# Variants of an antibody Fv against a YPEB domain protein

The target is the peptidase propeptide and YPEB domain-containing protein from Algoriphagus.

Target sequence: MKKSFLYYLLFSLVFTLAACQDKDDQEADFSKFREIAYNYLDDSTQETIVGNWKKAFVRKNGNGNYEVLFNTTYDALLGPIVVEIDGKTRDVIRIYPRD

Starting Fv, with heavy (HC) and light (LC) chains each numbered sequentially: VH: QITLKESGPTLVKPTQTLTLTCTFSGFSVSQFGFMASWIRQPPGKALEWLASITRNDHKANNPSLKSRLTVTKDTSKNQVVLTMTNMDPVDTATYYCARILRTDGYFLGADVWGQGTLVTVSS VL: DIQMTQSPSSLSTSVGDRVTITCRASQGIGSYLAWYQQKPGKAPKLLIYAASSLQSGVASRFSGSGSGTDFTFTISSLQPEDVATYFCQQTYYDVFTFGQGTKLEIK

A model of the two together, with the target as the first chain:
């Protein structure tokens, strides 16, 4: 095995481990935002969510807040539910209007 | 006080395009929460949903007919318009427009209906 | 598509009788079901929404129950003016579907 290939494997392993740790921290944060967003919805609204809400899409917006997106049975007419959460306080700011 | 009225041709030949207009009175198609649907009923048969449109032009079409259906809104005339292409005798039905009652999170049903218009497809 | 199956297809009964019509969804729809009454030559009229909520102006002899896949519509004491066709509709998914209808007649 060439020496350069060995260094590539070591570098790739270190990079992979660091990326996994950053991803684990991000997923822990996103898991909390998903829970906050989901529990903010009333029972009737929760019932319209399709798929696993624990895997809902989360993104940071331009205001430093987080948006949790739930796909629903009404996506064609209303779009998904989007809950905005304050990144610092973790309070729900609002549910985006869907019409 | 809220009324809907369907208008358009009552006789259409096979292969022609049907255009129906629903005129709303007593509330605006631009009003927050506005949603309307087109629904048809062949003589003596079940109701069939065709298409829906919202205030901000989100739309859904019946998948069995979706390539034939276009639903649009004319806010200046307070109207919803249905276009259905390639008409066939099996499309003979009474066509209704309806206002859909809803909350922010879900749909409740059609609470206001037009009187309906019978469209006959025949050569 | 969510299929809605009504039972029975037709029913003939007497004034004063209790009427029961069922509607079954091909998958769970929560409580997002509406019931309509349609008299000959007329547009349908919404009677019940959200499975059990009575629409304003609808007589209290009409009621609905159920959730998930199995729903029931009841007229507690049939009146002559209740002769009509009754339809259920799921409102859970934005590709709406109706049951095939139940024609109710007086003996």
């Amino acid at each position: 095995m060439k020496k350069s290939f060995l260094y590539y494997l070591l570098f790739s392993l270190v990079f992979t481990l660091a990326a996994c740790q950053d991803k684990d921290d991000q997923e822990a944060d996103f898991s909390k935002f998903r829970e906050i967003a989901y529990n903010y919805l009333d029972d009737s609204t929760q019932e319209t969510i399709v798929g696993n809400w624990k895997k809902a899409f989360v993104r940071k917006n331009g205001n430093g807040n987080y948006e949790v997106l739930f796909n629903t049975t009404y996506d064609a007419l209303l779009g998904p539910i989007v809950v905005e959460i304050d990144g610092k306080t973790r309070d729900v700011i609002r549910i985006y209007p869907r019409d | 006080q809220i009324t809907l009225k369907e208008s358009g041709p009552t006789l259409v030949k096979p292969t022609q395009t049907l255009t129906l207009t629903c005129t709303f009175s007593g509330f605006s198609v631009s009003q927050f929460g506005f949603m309307a649907s087109w629904i048809r009923q062949p003589p003596g048969k079940a109701l069939e949903w065709l298409a829906s449109i919202t205030r901000n032009d989100h739309k859904a079409n019946n998948p069995s007919l979706k390539s034939r259906l276009t639903v649009t809104k004319d806010t200046s005339k307070n109207q919803v318009v249905l276009t259905m292409t390639n008409m066939d005798p099996v499309d003979t039905a009474t066509y209704y427009c309806a206002r859909i009652l809803r909350t922010d999170g879900y749909f409740l049903g059609a609470d206001v209906w037009g009187q309906g218009t019978l469209v006959t497809v025949s050569s | 598509d969510i299929q809605m199956t009504q039972s029975p297809s037709s029913l003939s009964t007497s004034v004063g009788d209790r009427v029961t019509i069922t509607c079954r969804a091909s998958q769970g729809i929560g409580s997002y079901l509406a019931w309509y009454q349609q008299k000959p030559g007329k547009a349908p009229k919404l009677l019940i929404y959200a499975a059990s909520s009575l629409q304003s102006g609808v007589a209290s002899r009409f009621s609905g129950s159920g959730s998930g896949t199995d729903f029931t519509f009841t007229i507690s004491s049939l009146q002559p003016e209740d002769v009509a066709t009754y339809f259920c509709q799921q409102t859970y998914y934005d590709v709406f579907t109706f049951g095939q209808g139940t024609k109710l007649e007086i003996k």

All structures and outcomes here are computed predictions, untested by experiment.

## Around target Tyr74, Leu77, Asp99 and Glu47

The first candidate has serine in place of HC Phe107 and methionine in place of LC Phe96. HC Phe107 lies against target Tyr74, Leu77 and Leu78, its backbone hydrogen-bonded to that tyrosine, while LC Phe96 has no consistent partner. Predicted binding with these swaps worsens, and the starting design stays. The variant cannot be placed reliably on the target. Serine probably leaves a hydrophobic patch uncovered, though the methionine may share the blame.

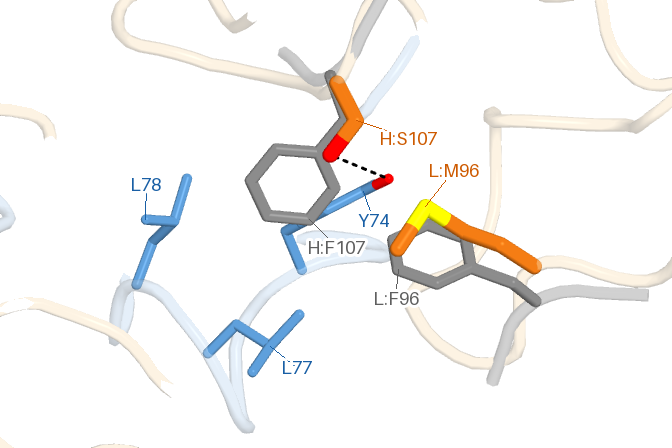
Serine in place of HC Phe107 and methionine in place of LC Phe96, with old side chains gray, new ones orange, and target Tyr74, Leu77 and Leu78 blue. The close-ups each come from a single predicted structure, whose polar contacts are dashed; only those that persist from model to model count as bonds in the text.

Next is methionine in place of HC Asn56, which only grazes target Asp99. Computationally, this candidate binds comparably to the starting design, and it is set aside. The methionine rests on target Asp99, but HC Arg55 loses its hydrogen bond to that residue's backbone, so gain and loss may cancel.

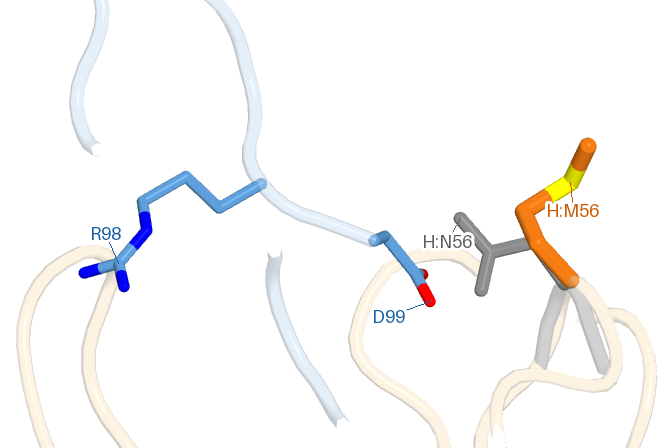
Methionine in place of HC Asn56, beside target Arg98 and Asp99.

Asparagine in place of LC Ser31 alters a residue that just reaches target Glu47. In predicted binding, the variant is essentially unchanged, so serine stays. HC Phe32 picks up target Asp99, but the asparagine remains as peripheral as the serine, which probably explains the indifference.

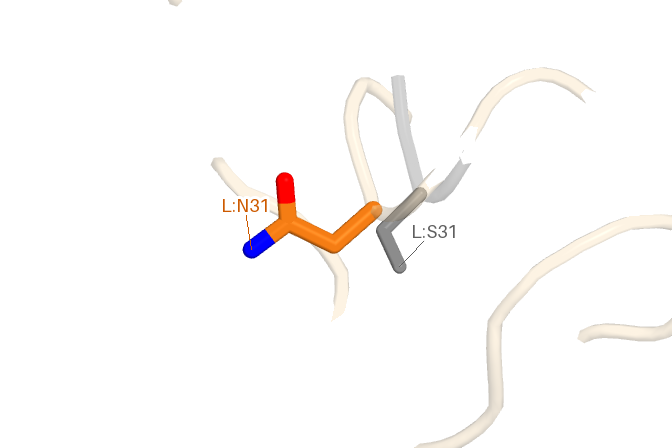
Asparagine in place of LC Ser31, with no target residue near enough to draw.

Now take tyrosine in place of HC Thr54 with isoleucine in place of LC Asp94. Both original residues touch target Leu77; the aspartate also meets target Tyr74 and hydrogen-bonds to the target backbone at Thr73, Ala76 and Leu77. With these swaps introduced, predicted affinity falls, and neither is kept. No dependable bound arrangement emerges. Isoleucine cannot make side-chain hydrogen bonds, and tyrosine may crowd target Leu77, so either could be responsible.

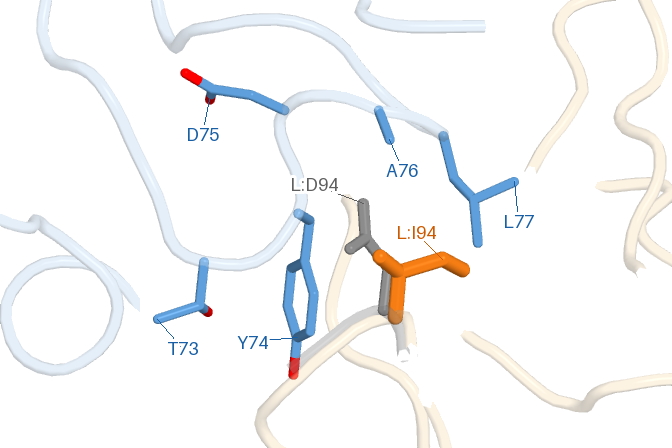
Isoleucine in place of LC Asp94, overlaid on the earlier design's pose beside target Thr73 through Leu77.

Tyrosine in place of LC Thr91 changes a residue whose backbone hydrogen-bonds to target Tyr74. The swap seems not to matter for modelled binding and is dropped. That bond survives, as a main-chain interaction can. Elsewhere, HC Arg102 and HC Asp104 gain bonds to target Arg98, while HC Met35 leaves target Leu77 and HC Phe107 loses its bond to target Tyr74, in what looks like an even trade overall.

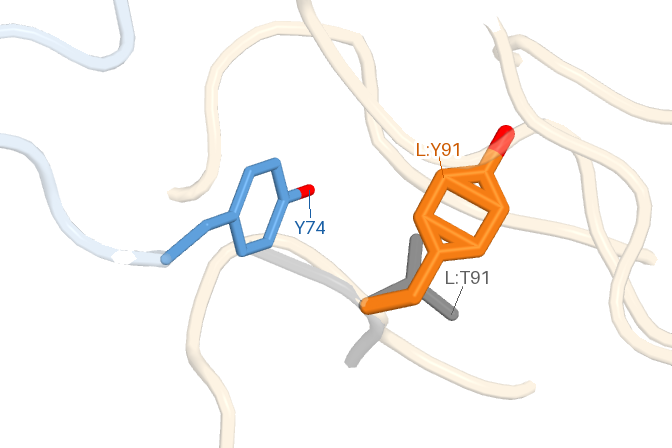
Tyrosine in place of LC Thr91, next to target Tyr74.

Tyrosine in place of HC Thr54 returns, now with leucine in place of LC Tyr93. The old residues touch target Leu77 and Thr73, respectively. The predicted effect on binding is detrimental, and the starting design stands. There is no trustworthy pose to inspect, but suspicion falls on the bulky HC tyrosine, which has now fared poorly with different partners.

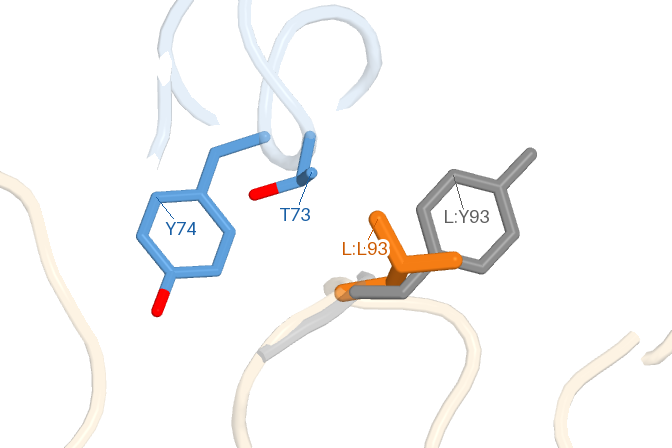
Leucine in place of LC Tyr93, overlaid on the earlier design's pose near target Thr73 and Tyr74.

## HC CDR3 near target Arg98

Glutamate in place of HC Asp104 lengthens a side chain that brushes target Leu78 and Arg98. Predicted binding with the glutamate holds, and aspartate is retained. The contacts stay marginal, so extra reach with the same charge apparently buys nothing.

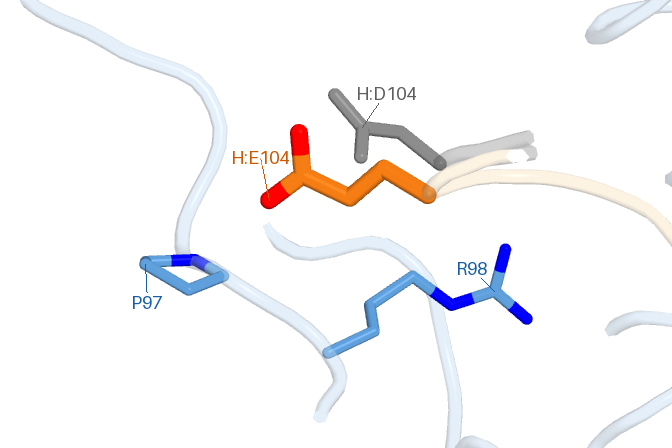
Glutamate in place of HC Asp104, alongside target Pro97 and Arg98.

One position along comes leucine in place of HC Gly105, which sits at the edge of contact with target Thr45, Thr48, Tyr74 and Arg98. Computationally, this candidate binds more favorably than the start and becomes the best design so far. Leucine settles against target Thr45 and Ile81, probably filling space that glycine leaves empty and burying nonpolar surface. Nearby bonds rearrange too: HC Arg102 reaches the backbone of target Arg98, and HC His58 takes over from HC Arg55 at the backbone of target Asp99.

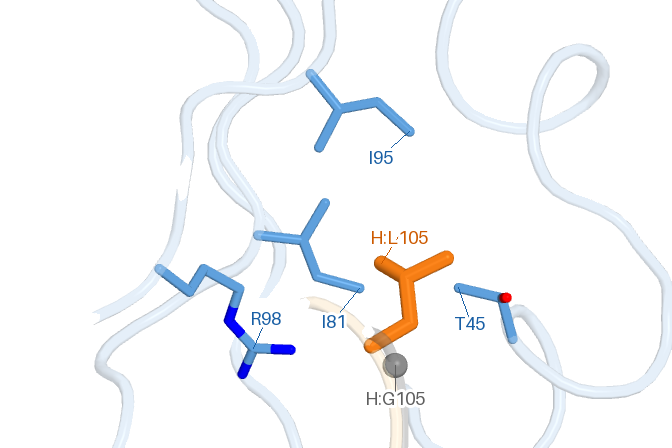
Leucine in place of HC Gly105, among target Thr45, Ile81, Ile95 and Arg98.

## HC CDR2 and the target helix from Asp75 to Leu78

Onto that design go tryptophan in place of HC His58 and isoleucine in place of HC Thr103. The histidine touches target Leu77 and bonds to the target backbone at Leu77 and Asp99; the threonine skims target Leu78. In predicted binding, the variant is impaired, and it is discarded. Tryptophan covers target Leu77 and Gly79 without those hydrogen bonds, and isoleucine finds no lasting contact. The lost polar interactions are a plausible cause, although the swaps cannot be separated.

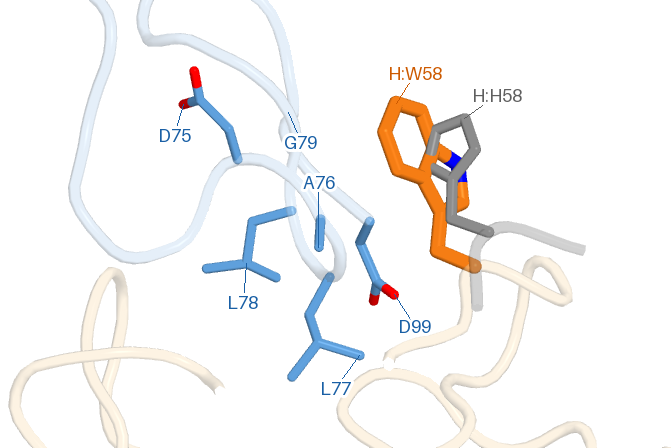
Tryptophan in place of HC His58, with target Asp75 through Gly79 and Asp99.

Another candidate puts arginine in place of the same HC His58, with threonine in place of LC Tyr93, which leans on target Thr73. With these introduced, predicted affinity rises, and both join HC Leu105 in the best design so far. Arginine lies along target Leu77 and Leu78 and bonds to the backbone of target Asp75, while threonine keeps the tyrosine's contact. An aliphatic stem ending in hydrogen-bond donors seems well suited to this helix, but the credit belongs to the pair.

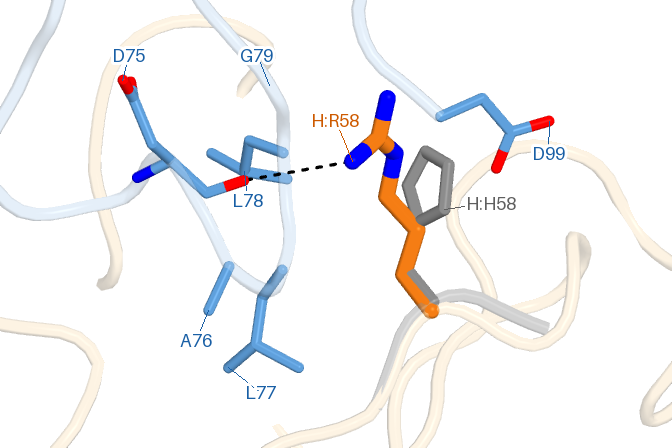
Arginine in place of HC His58, with target Asp75 through Gly79 and Asp99.

Tyrosine in place of HC Thr54, which touches target Leu77, is then combined with threonine in place of HC Leu105, which touches target Thr45 and Ile81. The combination seems to hurt modelled binding severely and is rejected. With no reliable complex to examine, I can only infer that crowding by the tyrosine compounds the loss of leucine's hydrophobic reach.

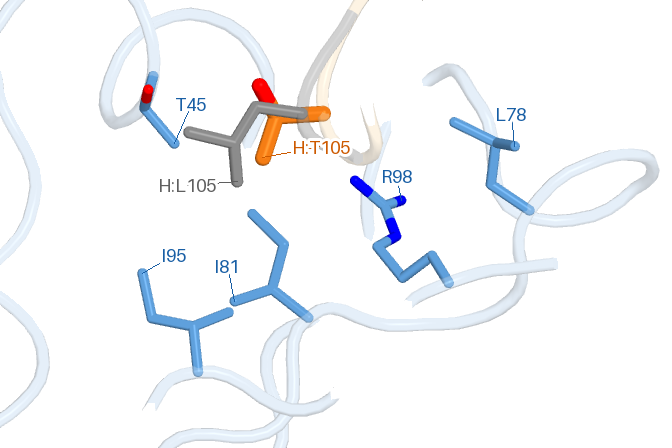
Threonine in place of HC Leu105, overlaid on the earlier design's pose near target Thr45, Ile81 and Ile95.

Next come isoleucine in place of HC Arg58 and glutamine in place of HC Asp104. The arginine engages target Asp75, Leu77 and Leu78; the aspartate by now touches target Pro97 and hydrogen-bonds with target Arg98. The predicted effect on binding is strongly detrimental, so neither is kept. Isoleucine retains only target Leu77. Glutamine keeps both partners but loses the bond from its own backbone. Thinner coverage of the helix, or the loss of a negative charge beside target Arg98, could contribute.

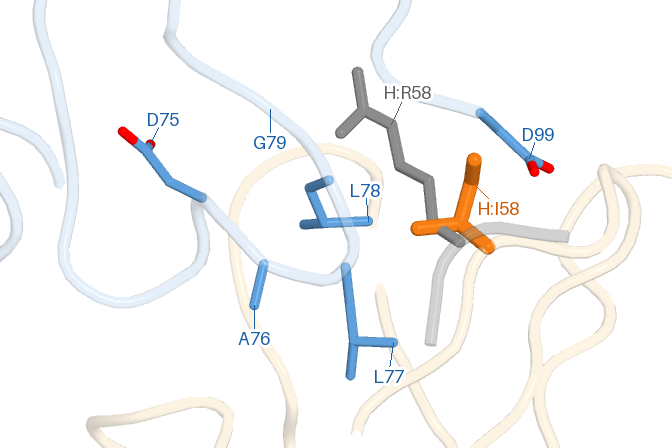
Isoleucine in place of HC Arg58, facing target Asp75 through Gly79.

Serine in place of HC Arg58 alters the same helix contact, accompanied by histidine in place of HC Gly33, now only lightly touching target Asp99. Predicted binding with this pair holds, and the best design so far is unchanged. Serine touches target Leu77 and bonds to its backbone, while the histidine's backbone bonds to target Asp99. These may offset the loss of arginine's reach and of the salt bridge from HC Arg102 to target Asp99.

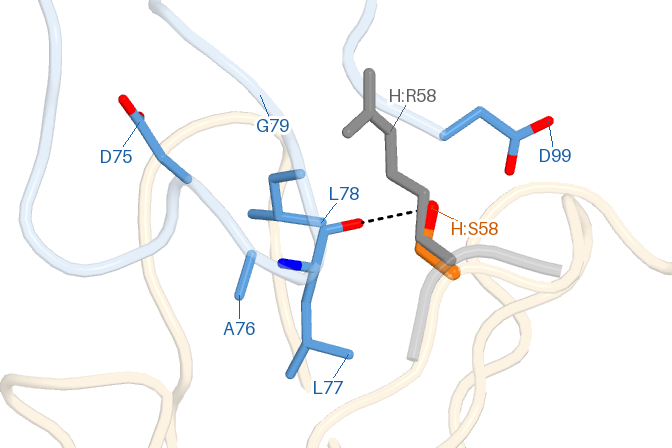
Serine in place of HC Arg58, with target Asp75 through Gly79 and Asp99.

## Both chains, from target Ser44 across to Leu78

Here we have isoleucine in place of HC Tyr106 and histidine in place of LC Tyr32. The HC tyrosine touches target Tyr74; the LC tyrosine touches target Ser44 and Thr48 and bonds to that serine's backbone. Computationally, the candidate binds more favorably than the best design so far, and both swaps carry forward. Isoleucine spans target Ser44 and Tyr74, while histidine preserves the old contacts and adds a hydrogen bond to target Glu47. Smaller side chains may seat the loops better, since HC Leu105 and HC Phe107 also gain backbone bonds, but neither swap is tested alone.

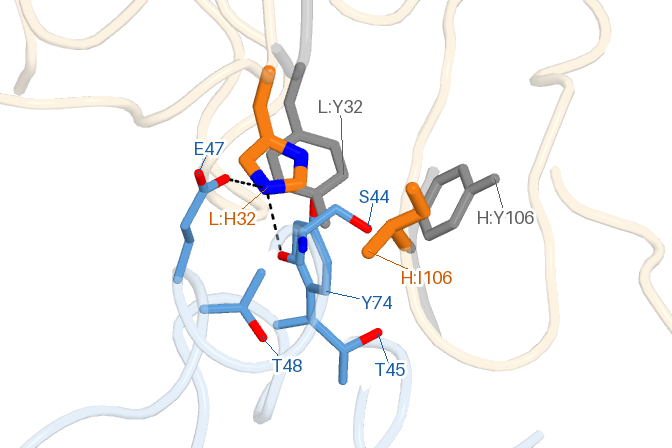
Histidine in place of LC Tyr32 and isoleucine in place of HC Tyr106, with target Ser44, Glu47, Thr48 and Tyr74.

Arginine in place of HC Ser52 comes with lysine in place of HC Arg102. The serine abuts target Leu77, and the original arginine forms a salt bridge with target Asp99. In predicted binding, this variant is badly impaired, and it is dropped. Lysine hardly reaches the aspartate despite keeping the charge. HC Arg52 still touches target Leu77, but HC Arg58 loses target Asp75 and Leu78, suggesting that crowding adds to the trouble.

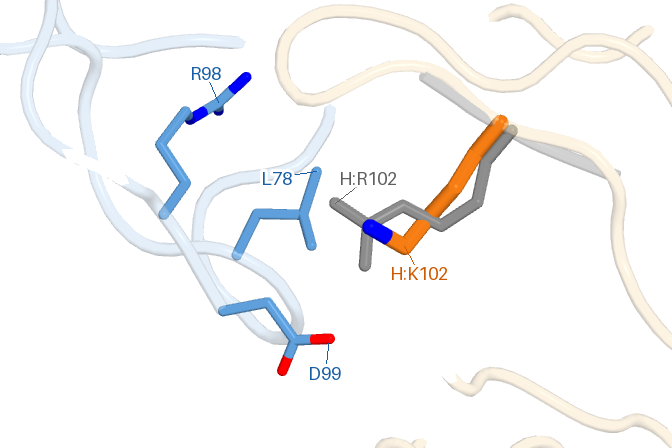
Lysine in place of HC Arg102, near target Leu78, Arg98 and Asp99.

Isoleucine in place of HC Phe107 revisits the ring lying against target Tyr74, Leu77 and Leu78. With isoleucine introduced, predicted affinity rises, making this the best design so far. It keeps target Tyr74 and Leu78, along with the backbone bond to the tyrosine, while LC Phe96 takes up target Leu77. HC Arg102 also gains target Leu78, and LC Asp94 bonds to the backbone of target Asp75. A compact hydrophobe probably lets its neighbors close in while still covering the patch, as serine could not.

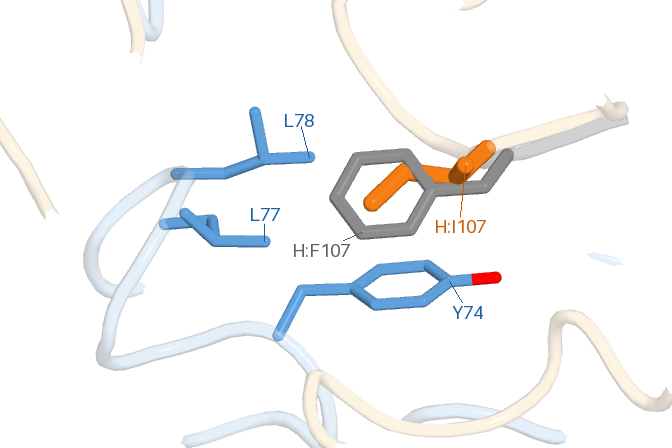
Isoleucine in place of HC Phe107, with target Tyr74, Leu77 and Leu78.

Methionine in place of LC Thr93 changes a residue resting on target Thr73. The swap seems to make little difference to modelled binding, so threonine stays. The contact persists, and LC Asp94 shifts a hydrogen bond along the target backbone from Asp75 to Leu77. Tyrosine, threonine and methionine all reach the same partner, suggesting a permissive position.

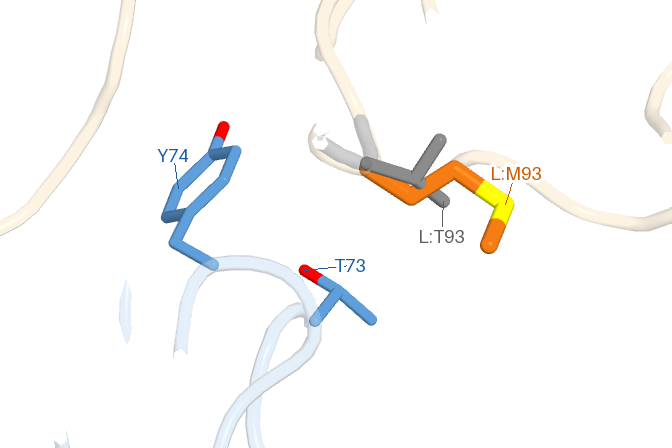
Methionine in place of LC Thr93, beside target Thr73 and Tyr74.

Valine in place of HC Thr54 is paired with serine in place of HC Arg58. The threonine touches target Leu77; the arginine covers target Ala76 through Leu78 and bonds to the backbone of target Asp75. The predicted effect on binding is neutral, and the pair is not adopted. Serine keeps only target Leu77, while valine touches both that leucine and target Asp99. Being threonine's size, valine apparently fits and may compensate for the shorter neighbor.

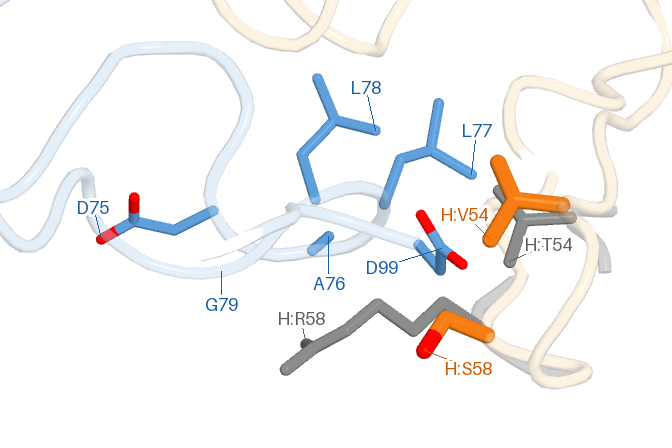
Serine in place of HC Arg58 and valine in place of HC Thr54, with target Asp75 through Gly79 and Asp99.

## The whole interface

The best design overall carries HC Arg58, Leu105, Ile106 and Ile107 with LC His32 and Thr93. It is predicted to bind far better than the start, and its interface is modelled with confidence.

Final design: VH: QITLKESGPTLVKPTQTLTLTCTFSGFSVSQFGFMASWIRQPPGKALEWLASITRNDRKANNPSLKSRLTVTKDTSKNQVVLTMTNMDPVDTATYYCARILRTDLIILGADVWGQGTLVTVSS VL: DIQMTQSPSSLSTSVGDRVTITCRASQGIGSHLAWYQQKPGKAPKLLIYAASSLQSGVASRFSGSGSGTDFTFTISSLQPEDVATYFCQQTYTDVFTFGQGTKLEIK

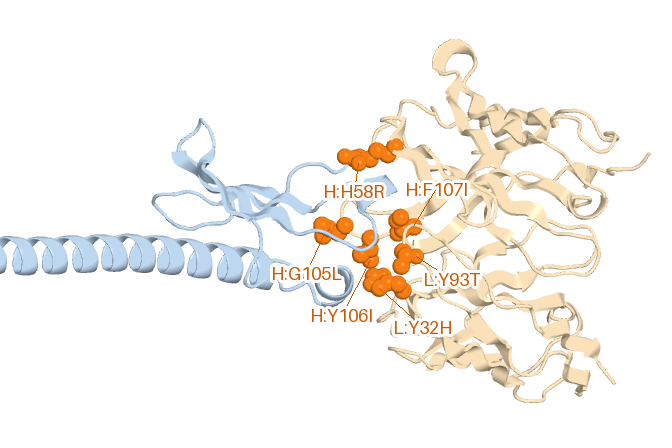
The whole final complex, with the target pale blue, the binder pale orange and side chains that differ from the start as orange spheres.

The predictions favor aliphatic side chains along HC CDR3: leucine at HC 105 against target Thr45, Ile81 and Ile95, and isoleucine at HC 107 against target Tyr74 and Leu78. Each is supported by a single swap. Isoleucine at HC 106 and histidine at LC 32 are favored as a pair, the histidine offering a hydrogen bond to target Glu47.

Around target Leu77, they favor small residues at HC 52 and 54 and a polar one at HC 58, where arginine reaches along the helix and serine is tolerated in combination. They also favor keeping LC Asp94 against the target backbone, and HC Arg55, Arg102 and Asp104 around target Arg98 and Asp99. HC 56 and LC 31, 91 and 93 appear more forgiving.

What they disfavor comes from paired swaps and is harder to assign. The choices to avoid appear to be bulk at HC 52 or 54, tryptophan or isoleucine at HC 58, a hydrophobe at LC 94, lysine at HC 102, and small polar side chains at HC 105 or 107.